User: The target is a helix-turn-helix transcriptional regulator from Endozoicomonas atrinae, possibly just one domain of it, and the binder is a nanobody.

Target sequence: MITVKGNKYELDCLQVTPRQAEFIILLAEGHSQRQIAAMNGVSYQAVTARLSVVKEKLQANNAVEIVAICFAEGWMRKIQEETHG

Starting nanobody: EVQLVESGGGLVQPGGSLRLSCAASGFTFSNYKVAWFRQAPGKEREGVSGINTGVNLKYYADSVKGRFTISSDNAKNTVYLQMNSLRPEDTAVYYCARRRNDDGVIPLNSEEFYWGKGTLVTVSS

Where do they meet?

Model: The site combines the target's N-terminal strand, around T3 to K5, with a helical surface bearing P18, R19, E22, L26 and M39. Binder K58 and Y60 pair with that strand through their backbones, while CDR2 side chains reach the helices. Numbering is sequential along each chain and follows no antibody scheme. All structures and binding outcomes here are computed predictions, not measurements.

User: What does V105→I + L108→V do to the starting binder?

Model: Predicted affinity stays about the same. CDR3 position 105 goes from grazing target R19 to grazing R50, and 108 makes no lasting contact either way. These conservative swaps seem to have little to act on, and the starting design remains the running best.

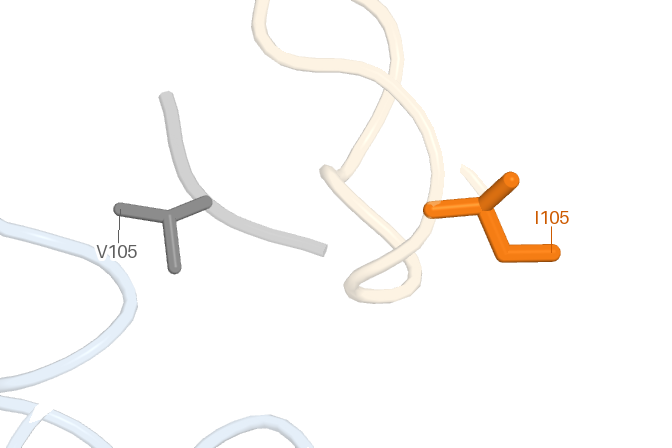
V105→I with the old binder overlaid on the new pose, old side chain gray and new orange; target residues are blue in close-ups, though none is near enough here. In every panel, a dashed line is a polar contact in that particular model; only those that persist from model to model count as bonds in the text.

User: What about L57→I in CDR2?

Model: It is predicted to boost binding, and becomes the running best. Both side chains rest against target E22 and L26, so the contacts do not explain the gain. Isoleucine branches closer to the backbone and may suit the local shape or favor an extended conformation.

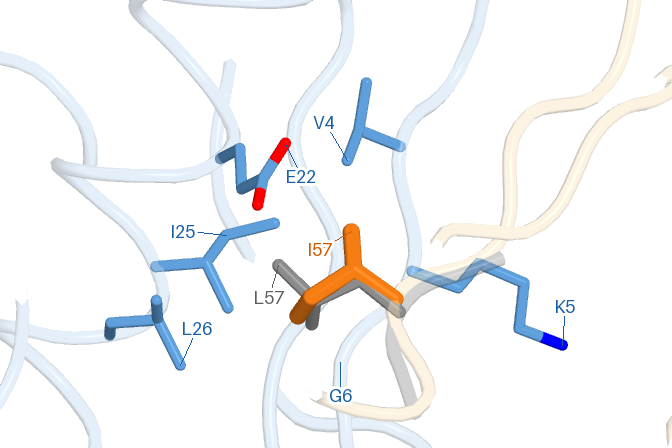
L57→I with target V4, K5, E22, I25 and L26.

User: And N52→R?

Model: Predicted affinity decreases, so N52 stays. This CDR2 asparagine hydrogen-bonds to target E22 and N40. Arginine forms a salt bridge with E22 but gives up N40 and brings positive charge near target R19, which probably outweighs the new ion pair.

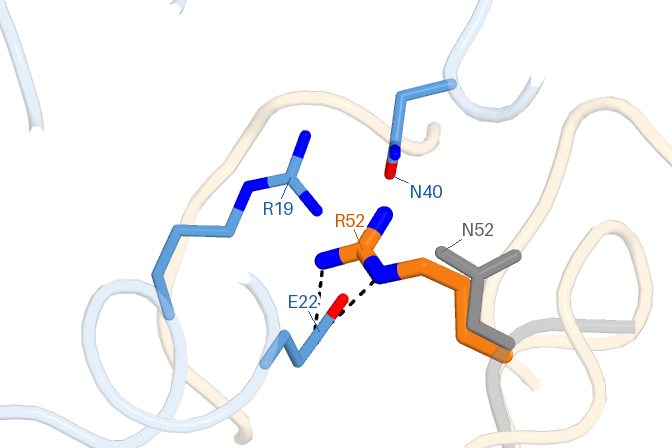
N52→R with target R19, E22 and N40.

User: How does K33→R + V105→P fare?

Model: Binding is predicted to be essentially unchanged, and neither is kept. In CDR1, K33 has a salt bridge to target E22, whereas R33 lacks it and lies near the like-charged R19. Position 105 has no stable contact with either residue.

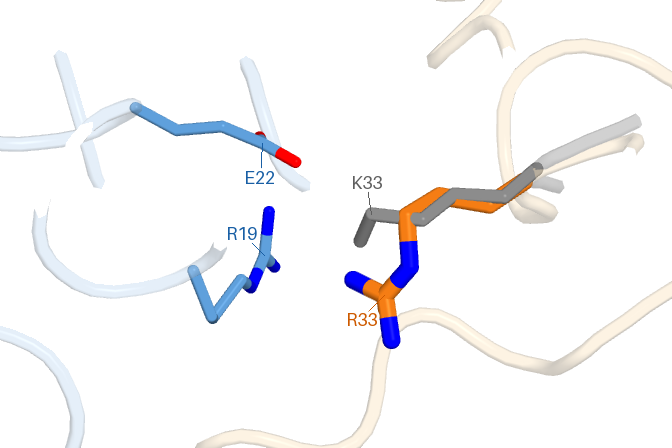
K33→R with target R19 and E22.

User: What happens with G104→E + I106→L?

Model: Predicted affinity increases, making this the running best. Neither CDR3 position had a persistent contact before. Now E104 hydrogen-bonds to target T17 and the R19 backbone, lies against R19 and forms a salt bridge with R50, a natural fit for an acid in a basic patch. L106 meets target I2 as binder Y59 leaves it, and the binder's N101 backbone bonds to R19. Either substitution, or both, could be responsible.

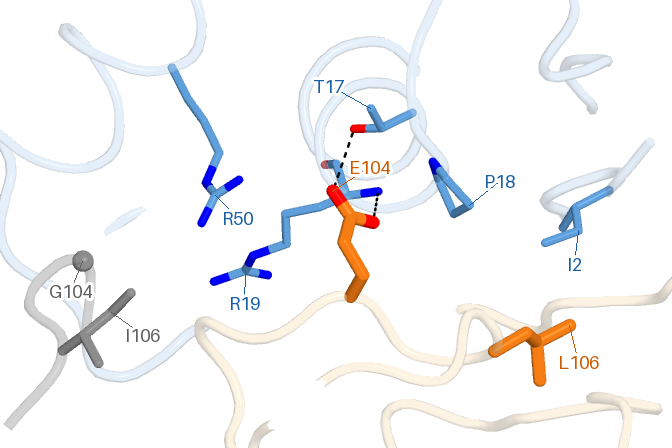
G104→E + I106→L, old binder overlaid on the new pose, with target I2, T17, P18, R19 and R50.

User: And E104→L + P107→F?

Model: There is little change in predicted affinity, and the running best stands. Leucine loses all of the glutamate's contacts, while F107 settles against target I2, which proline only brushed. Binder Y59 also returns to I2. Added hydrophobic contact may offset the polar losses.

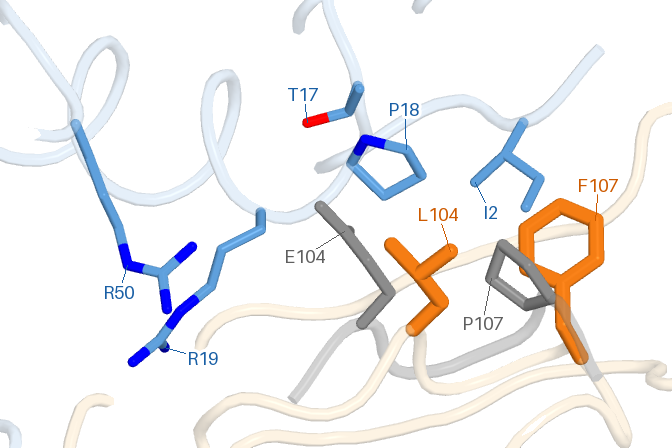
E104→L + P107→F with target I2, T17, P18, R19 and R50.

User: What does V105→P do alone?

Model: It is predicted to diminish binding sharply and is dropped. Neither residue holds a contact with the target, but binder E104 loses its hydrogen bonds to target T17 and R19, and binder N101 loses its bond to the N40 backbone. Proline restricts the backbone, so in this version of CDR3 it may misplace its neighbors.

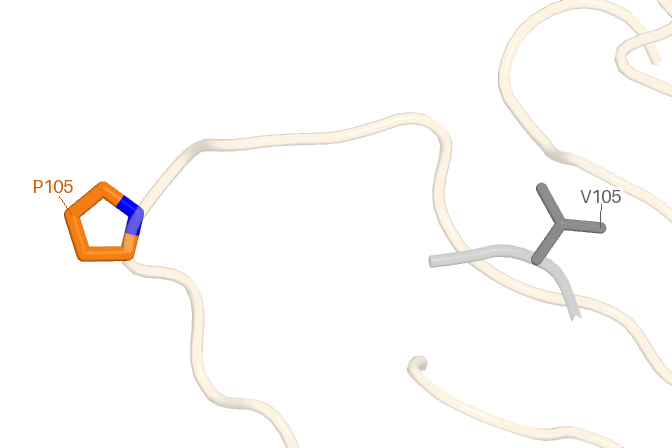
V105→P, old binder overlaid on the new pose, with no target residue near enough to draw.

User: How about V55→I + K58→Y + Y59→I + E104→S?

Model: Predicted affinity decreases greatly, and none is retained. I55 adds target L26 to its M39 contact, and Y58 preserves the backbone pairing with K5. However, I59 keeps only target V4, losing P18 and the tyrosine's hydrogen bond to E22. S104 makes no lasting contact, and binder L106 leaves I2. Weakening both loops together is a plausible cause, though the blame cannot be divided.

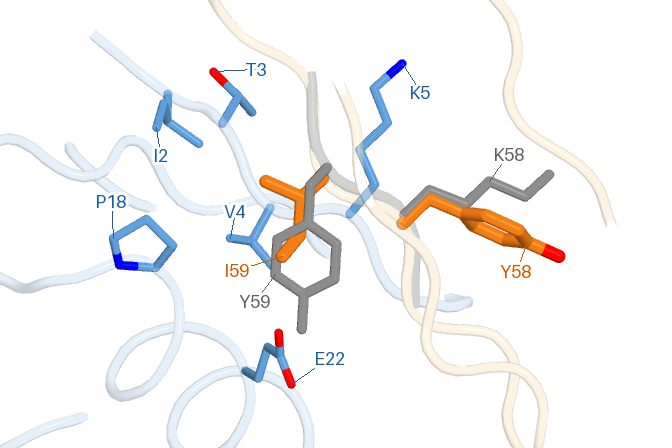
K58→Y and Y59→I with target I2, T3, V4, K5, P18 and E22.

User: What about K58→T?

Model: Predicted binding holds level, so K58 stays for now. Both residues bond to target K5 backbone to backbone, which probably explains why the side chain matters little.

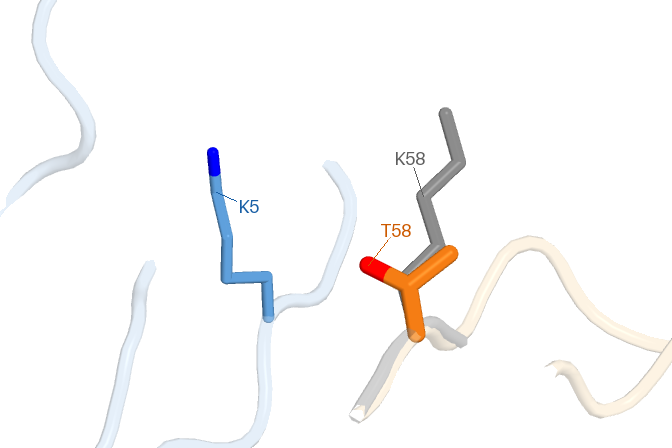
K58→T with target K5.

User: And D103→N in CDR3?

Model: This is predicted to diminish binding and is not kept. Both residues only skim target R19, but neighboring E104 loses its hydrogen bonds to target T17 and the R19 backbone. Binder K65 also trades a salt bridge with target E10 for a hydrogen bond to T3. The cost appears indirect, perhaps through loop positioning.

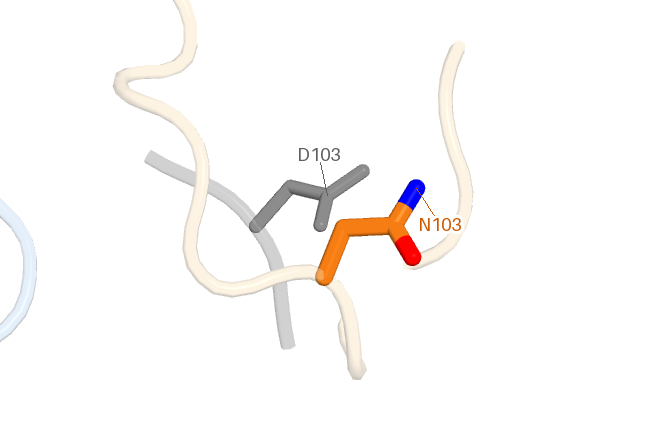
D103→N, with no target residue near enough to draw.

User: What does the reversal I57→L do?

Model: Predicted affinity decreases steeply, so isoleucine stays. Position 57 still lies against target E22 and L26, but binder N52 and N101 both lose hydrogen bonds to target N40, while Y59 gains contact with I2 and E22. This suggests isoleucine helps seat the surrounding interface.

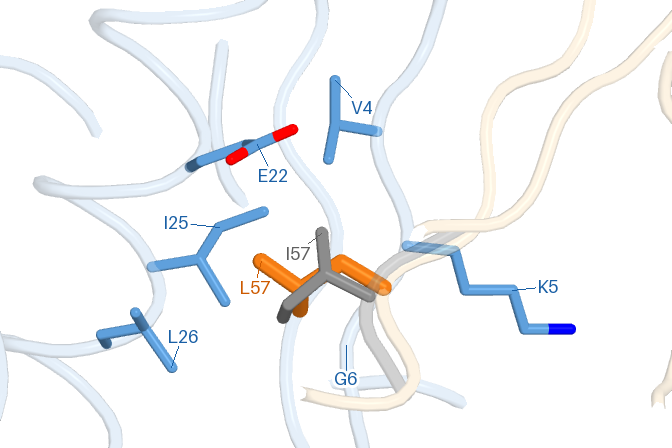
I57→L with target V4, K5, E22, I25 and L26.

User: How does K58→R + Y59→G + E104→D turn out?

Model: Predicted affinity is roughly unchanged, as is the running best. R58 keeps the K5 pairing and adds a hydrogen bond to the target's G6 backbone. G59 loses the tyrosine's contacts, merely grazing T3 and V4. The shorter D104 keeps the R19 backbone bond and meets P18, but misses T17 and R50. Binder V105 now engages target E22 as N52 lets go of it, so rearrangement may compensate for the losses.

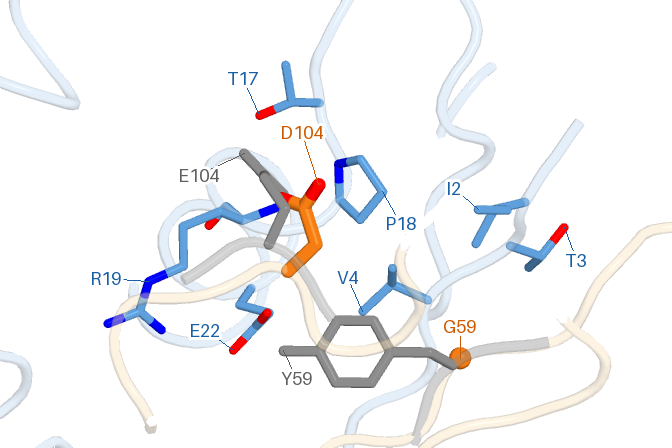
Y59→G and E104→D with target I2, T3, V4, T17, P18, R19 and E22.

User: And K58→T + R99→V + D103→A?

Model: The combination is predicted to boost binding and becomes the running best. The contacts do not show why: T58 still pairs with target K5, CDR3 position 99 has no stable contact, and 103 still brushes R19. Since K58→T alone was neutral, the gain may come from the CDR3 substitutions or from all three together.

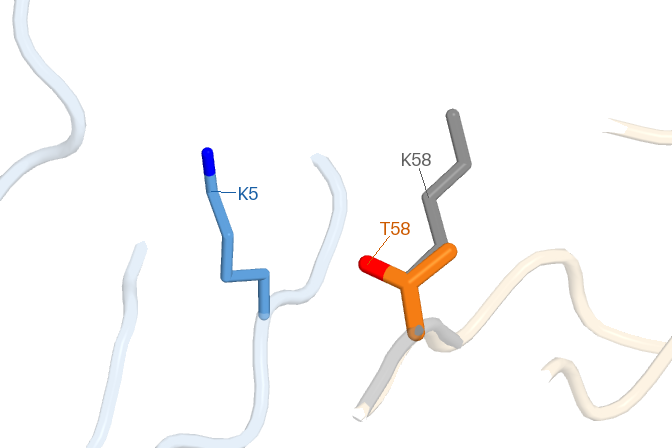
K58→T with target K5.

User: What about N101→E + E104→R?

Model: A large decrease in affinity is predicted, and both are discarded. E101 forms a salt bridge with target R19 but loses the asparagine's hydrogen bonds involving R19 and N40. R104 keeps none of the glutamate's contacts, plausibly because it is repelled by target R19 and R50. Binder D102 takes over the R50 salt bridge, apparently without making up the difference.

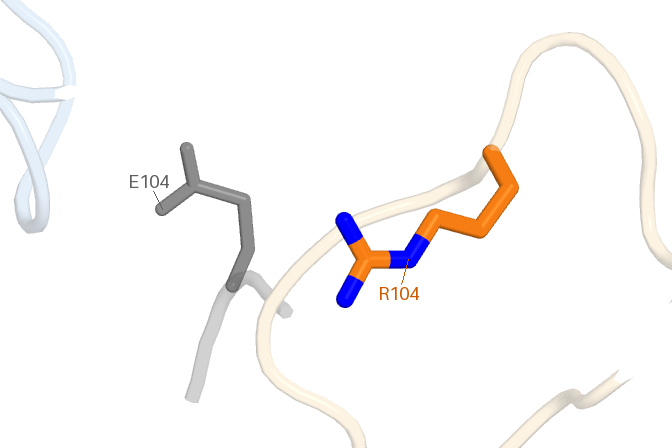
E104→R, old binder overlaid on the new pose, with no target residue near enough to draw.

User: What does N52→L do?

Model: It is predicted to diminish binding substantially, so asparagine remains. Leucine is similar in size, but its side chain cannot hydrogen-bond and only grazes target E22 and N40. That spot appears to need a polar partner.

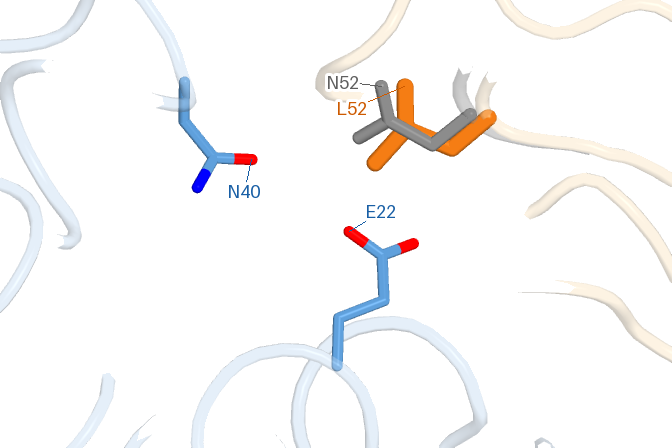
N52→L with target E22 and N40.

User: How about K33→R + V105→P + P107→S + L108→G?

Model: Predicted affinity increases, and all four enter the running best. R33 retains the salt bridge to target E22, adds a hydrogen bond to N40 and lies against R19 despite their like charges. P105 nestles against target P18 and R19, where valine had no steady contact. S107 loses a faint touch on I2, and 108 remains uninvolved. Binder N56 also reaches target N7, and the A103 backbone bonds to R19.

K33→R + V105→P was neutral earlier, and V105→P alone was harmful. Serine and glycine may give the loop freedom to accommodate proline, but the rest of the binder has changed too.

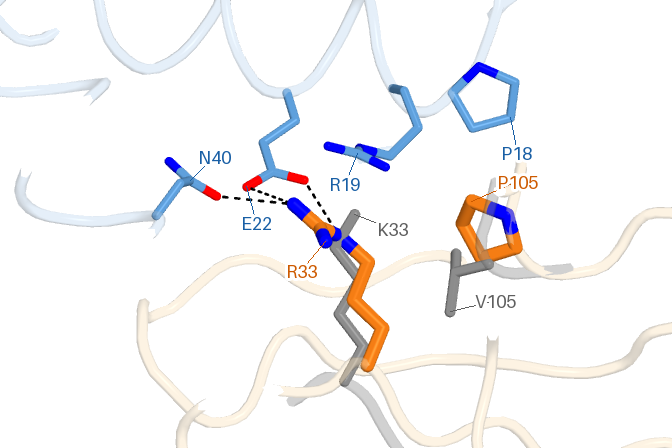
K33→R and V105→P with target P18, R19, E22 and N40.

User: And N52→L + S110→E + E111→N + E112→V?

Model: Predicted affinity decreases, and the set is not adopted. L52 again forfeits the hydrogen bonds to target E22 and N40, only skimming them and M39. CDR3 positions 110 to 112 make no lasting contact before or after. Binder N56 leaves target N7, and A103 loses its R19 bond. N52→L is the likely cause, given its effect alone.

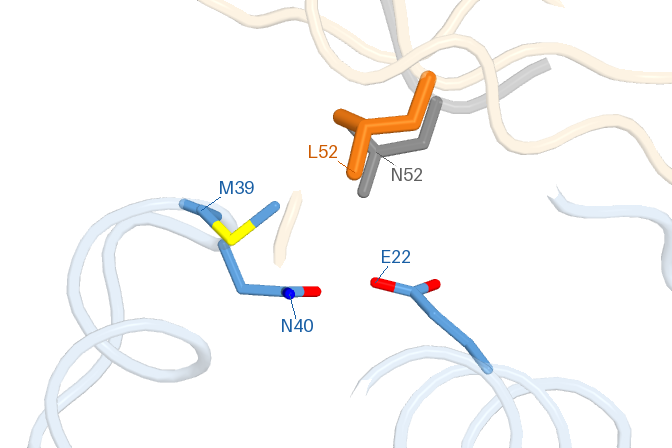
N52→L with target E22, M39 and N40.

User: What happens with N52→L + E104→F?

Model: The pair is predicted to diminish binding severely and is set aside. L52 lacks the asparagine's hydrogen bonds, while F104 exchanges the interactions with target T17, R19 and R50 for nonpolar contact with I2 and P18. Binder R33, A103 and P105 all lose contacts with R19. The ring's own effect cannot be separated from that of L52.

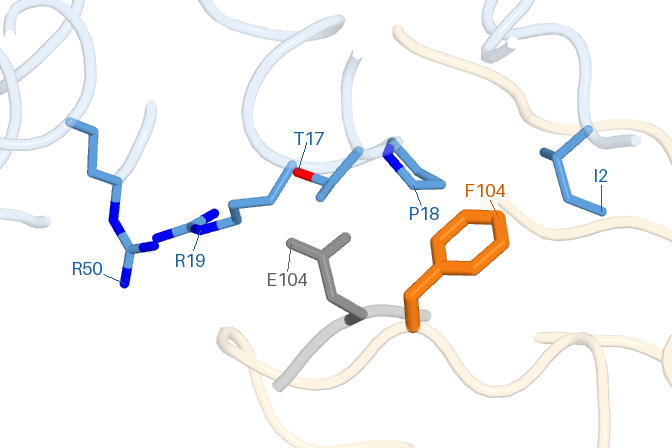
E104→F with target I2, T17, P18, R19 and R50.

User: And N52→L + E104→F + N109→R + F113→A?

Model: Here too predicted affinity decreases greatly, leaving the running best in place. L52 and F104 give up the same polar interactions, and CDR3 positions 109 and 113 have no stable target contact with either residue. Binder N56, I57 and A103 lose contacts with target N7, E22 and R19, respectively. The added substitutions offer no apparent rescue.

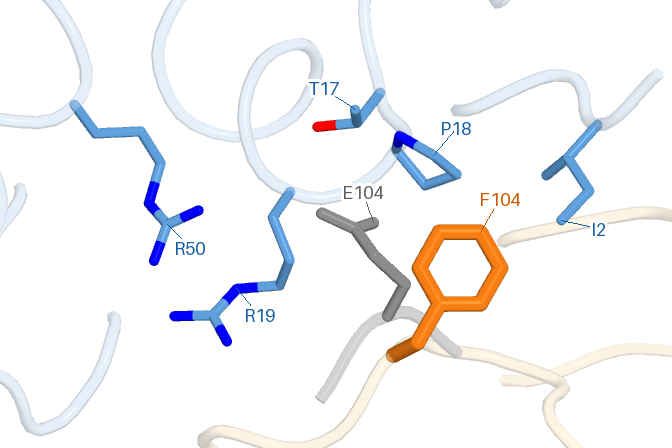
E104→F with target I2, T17, P18, R19 and R50.

User: Which design is best overall?

Model: The one carrying K33→R + L57→I + K58→T + R99→V + D103→A + G104→E + V105→P + I106→L + P107→S + L108→G. Its predicted affinity is far higher than the starting binder's, and its interface is modelled with confidence.

Final sequence: EVQLVESGGGLVQPGGSLRLSCAASGFTFSNYRVAWFRQAPGKEREGVSGINTGVNITYYADSVKGRFTISSDNAKNTVYLQMNSLRPEDTAVYYCARVRNDAEPLSGNSEEFYWGKGTLVTVSS

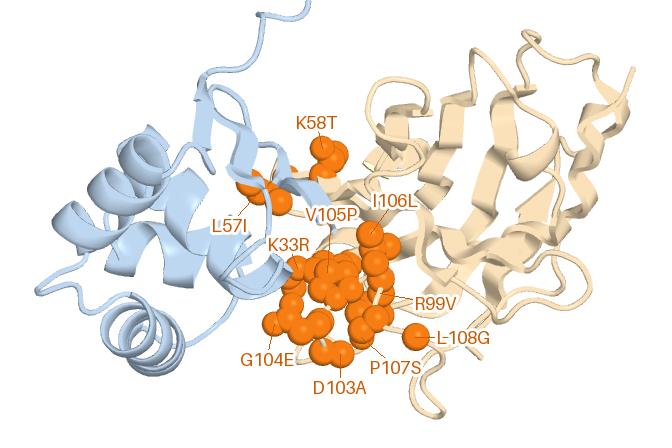
The whole final complex, target pale blue and binder pale orange, with side chains that differ from the start as orange spheres.

User: What does this target want from a binder?

Model: The predictions favor backbone pairing along the target's N-terminus, with binder 58, 60 and 62 meeting K5, T3 and M1. The side chain at 58 can vary. Around target E22 and N40, they favor hydrogen-bonding partners: asparagine at 52, supported in the best design by R33 and Y59. Beside target L26 and M39, the binder uses the branched hydrophobic residues V55 and I57, with isoleucine clearly preferred to leucine at 57.

In CDR3, the favored arrangement places glutamate at 104 among target T17, R19 and R50, backbone hydrogen bonds from 101 and 103 to R19, and nonpolar P105 and L106 against P18 and I2. E104 and Y59 can each be replaced without predicted loss, but that is seen only alongside other substitutions.

The predictions argue against leucine or arginine at 52, asparagine at 103, and proline at 105 without accompanying changes. Arginine or phenylalanine at 104 also looks unpromising, though each appears only in combinations. Above all, they disfavor trading a well-placed network of hydrogen bonds for an isolated salt bridge or extra hydrophobic bulk.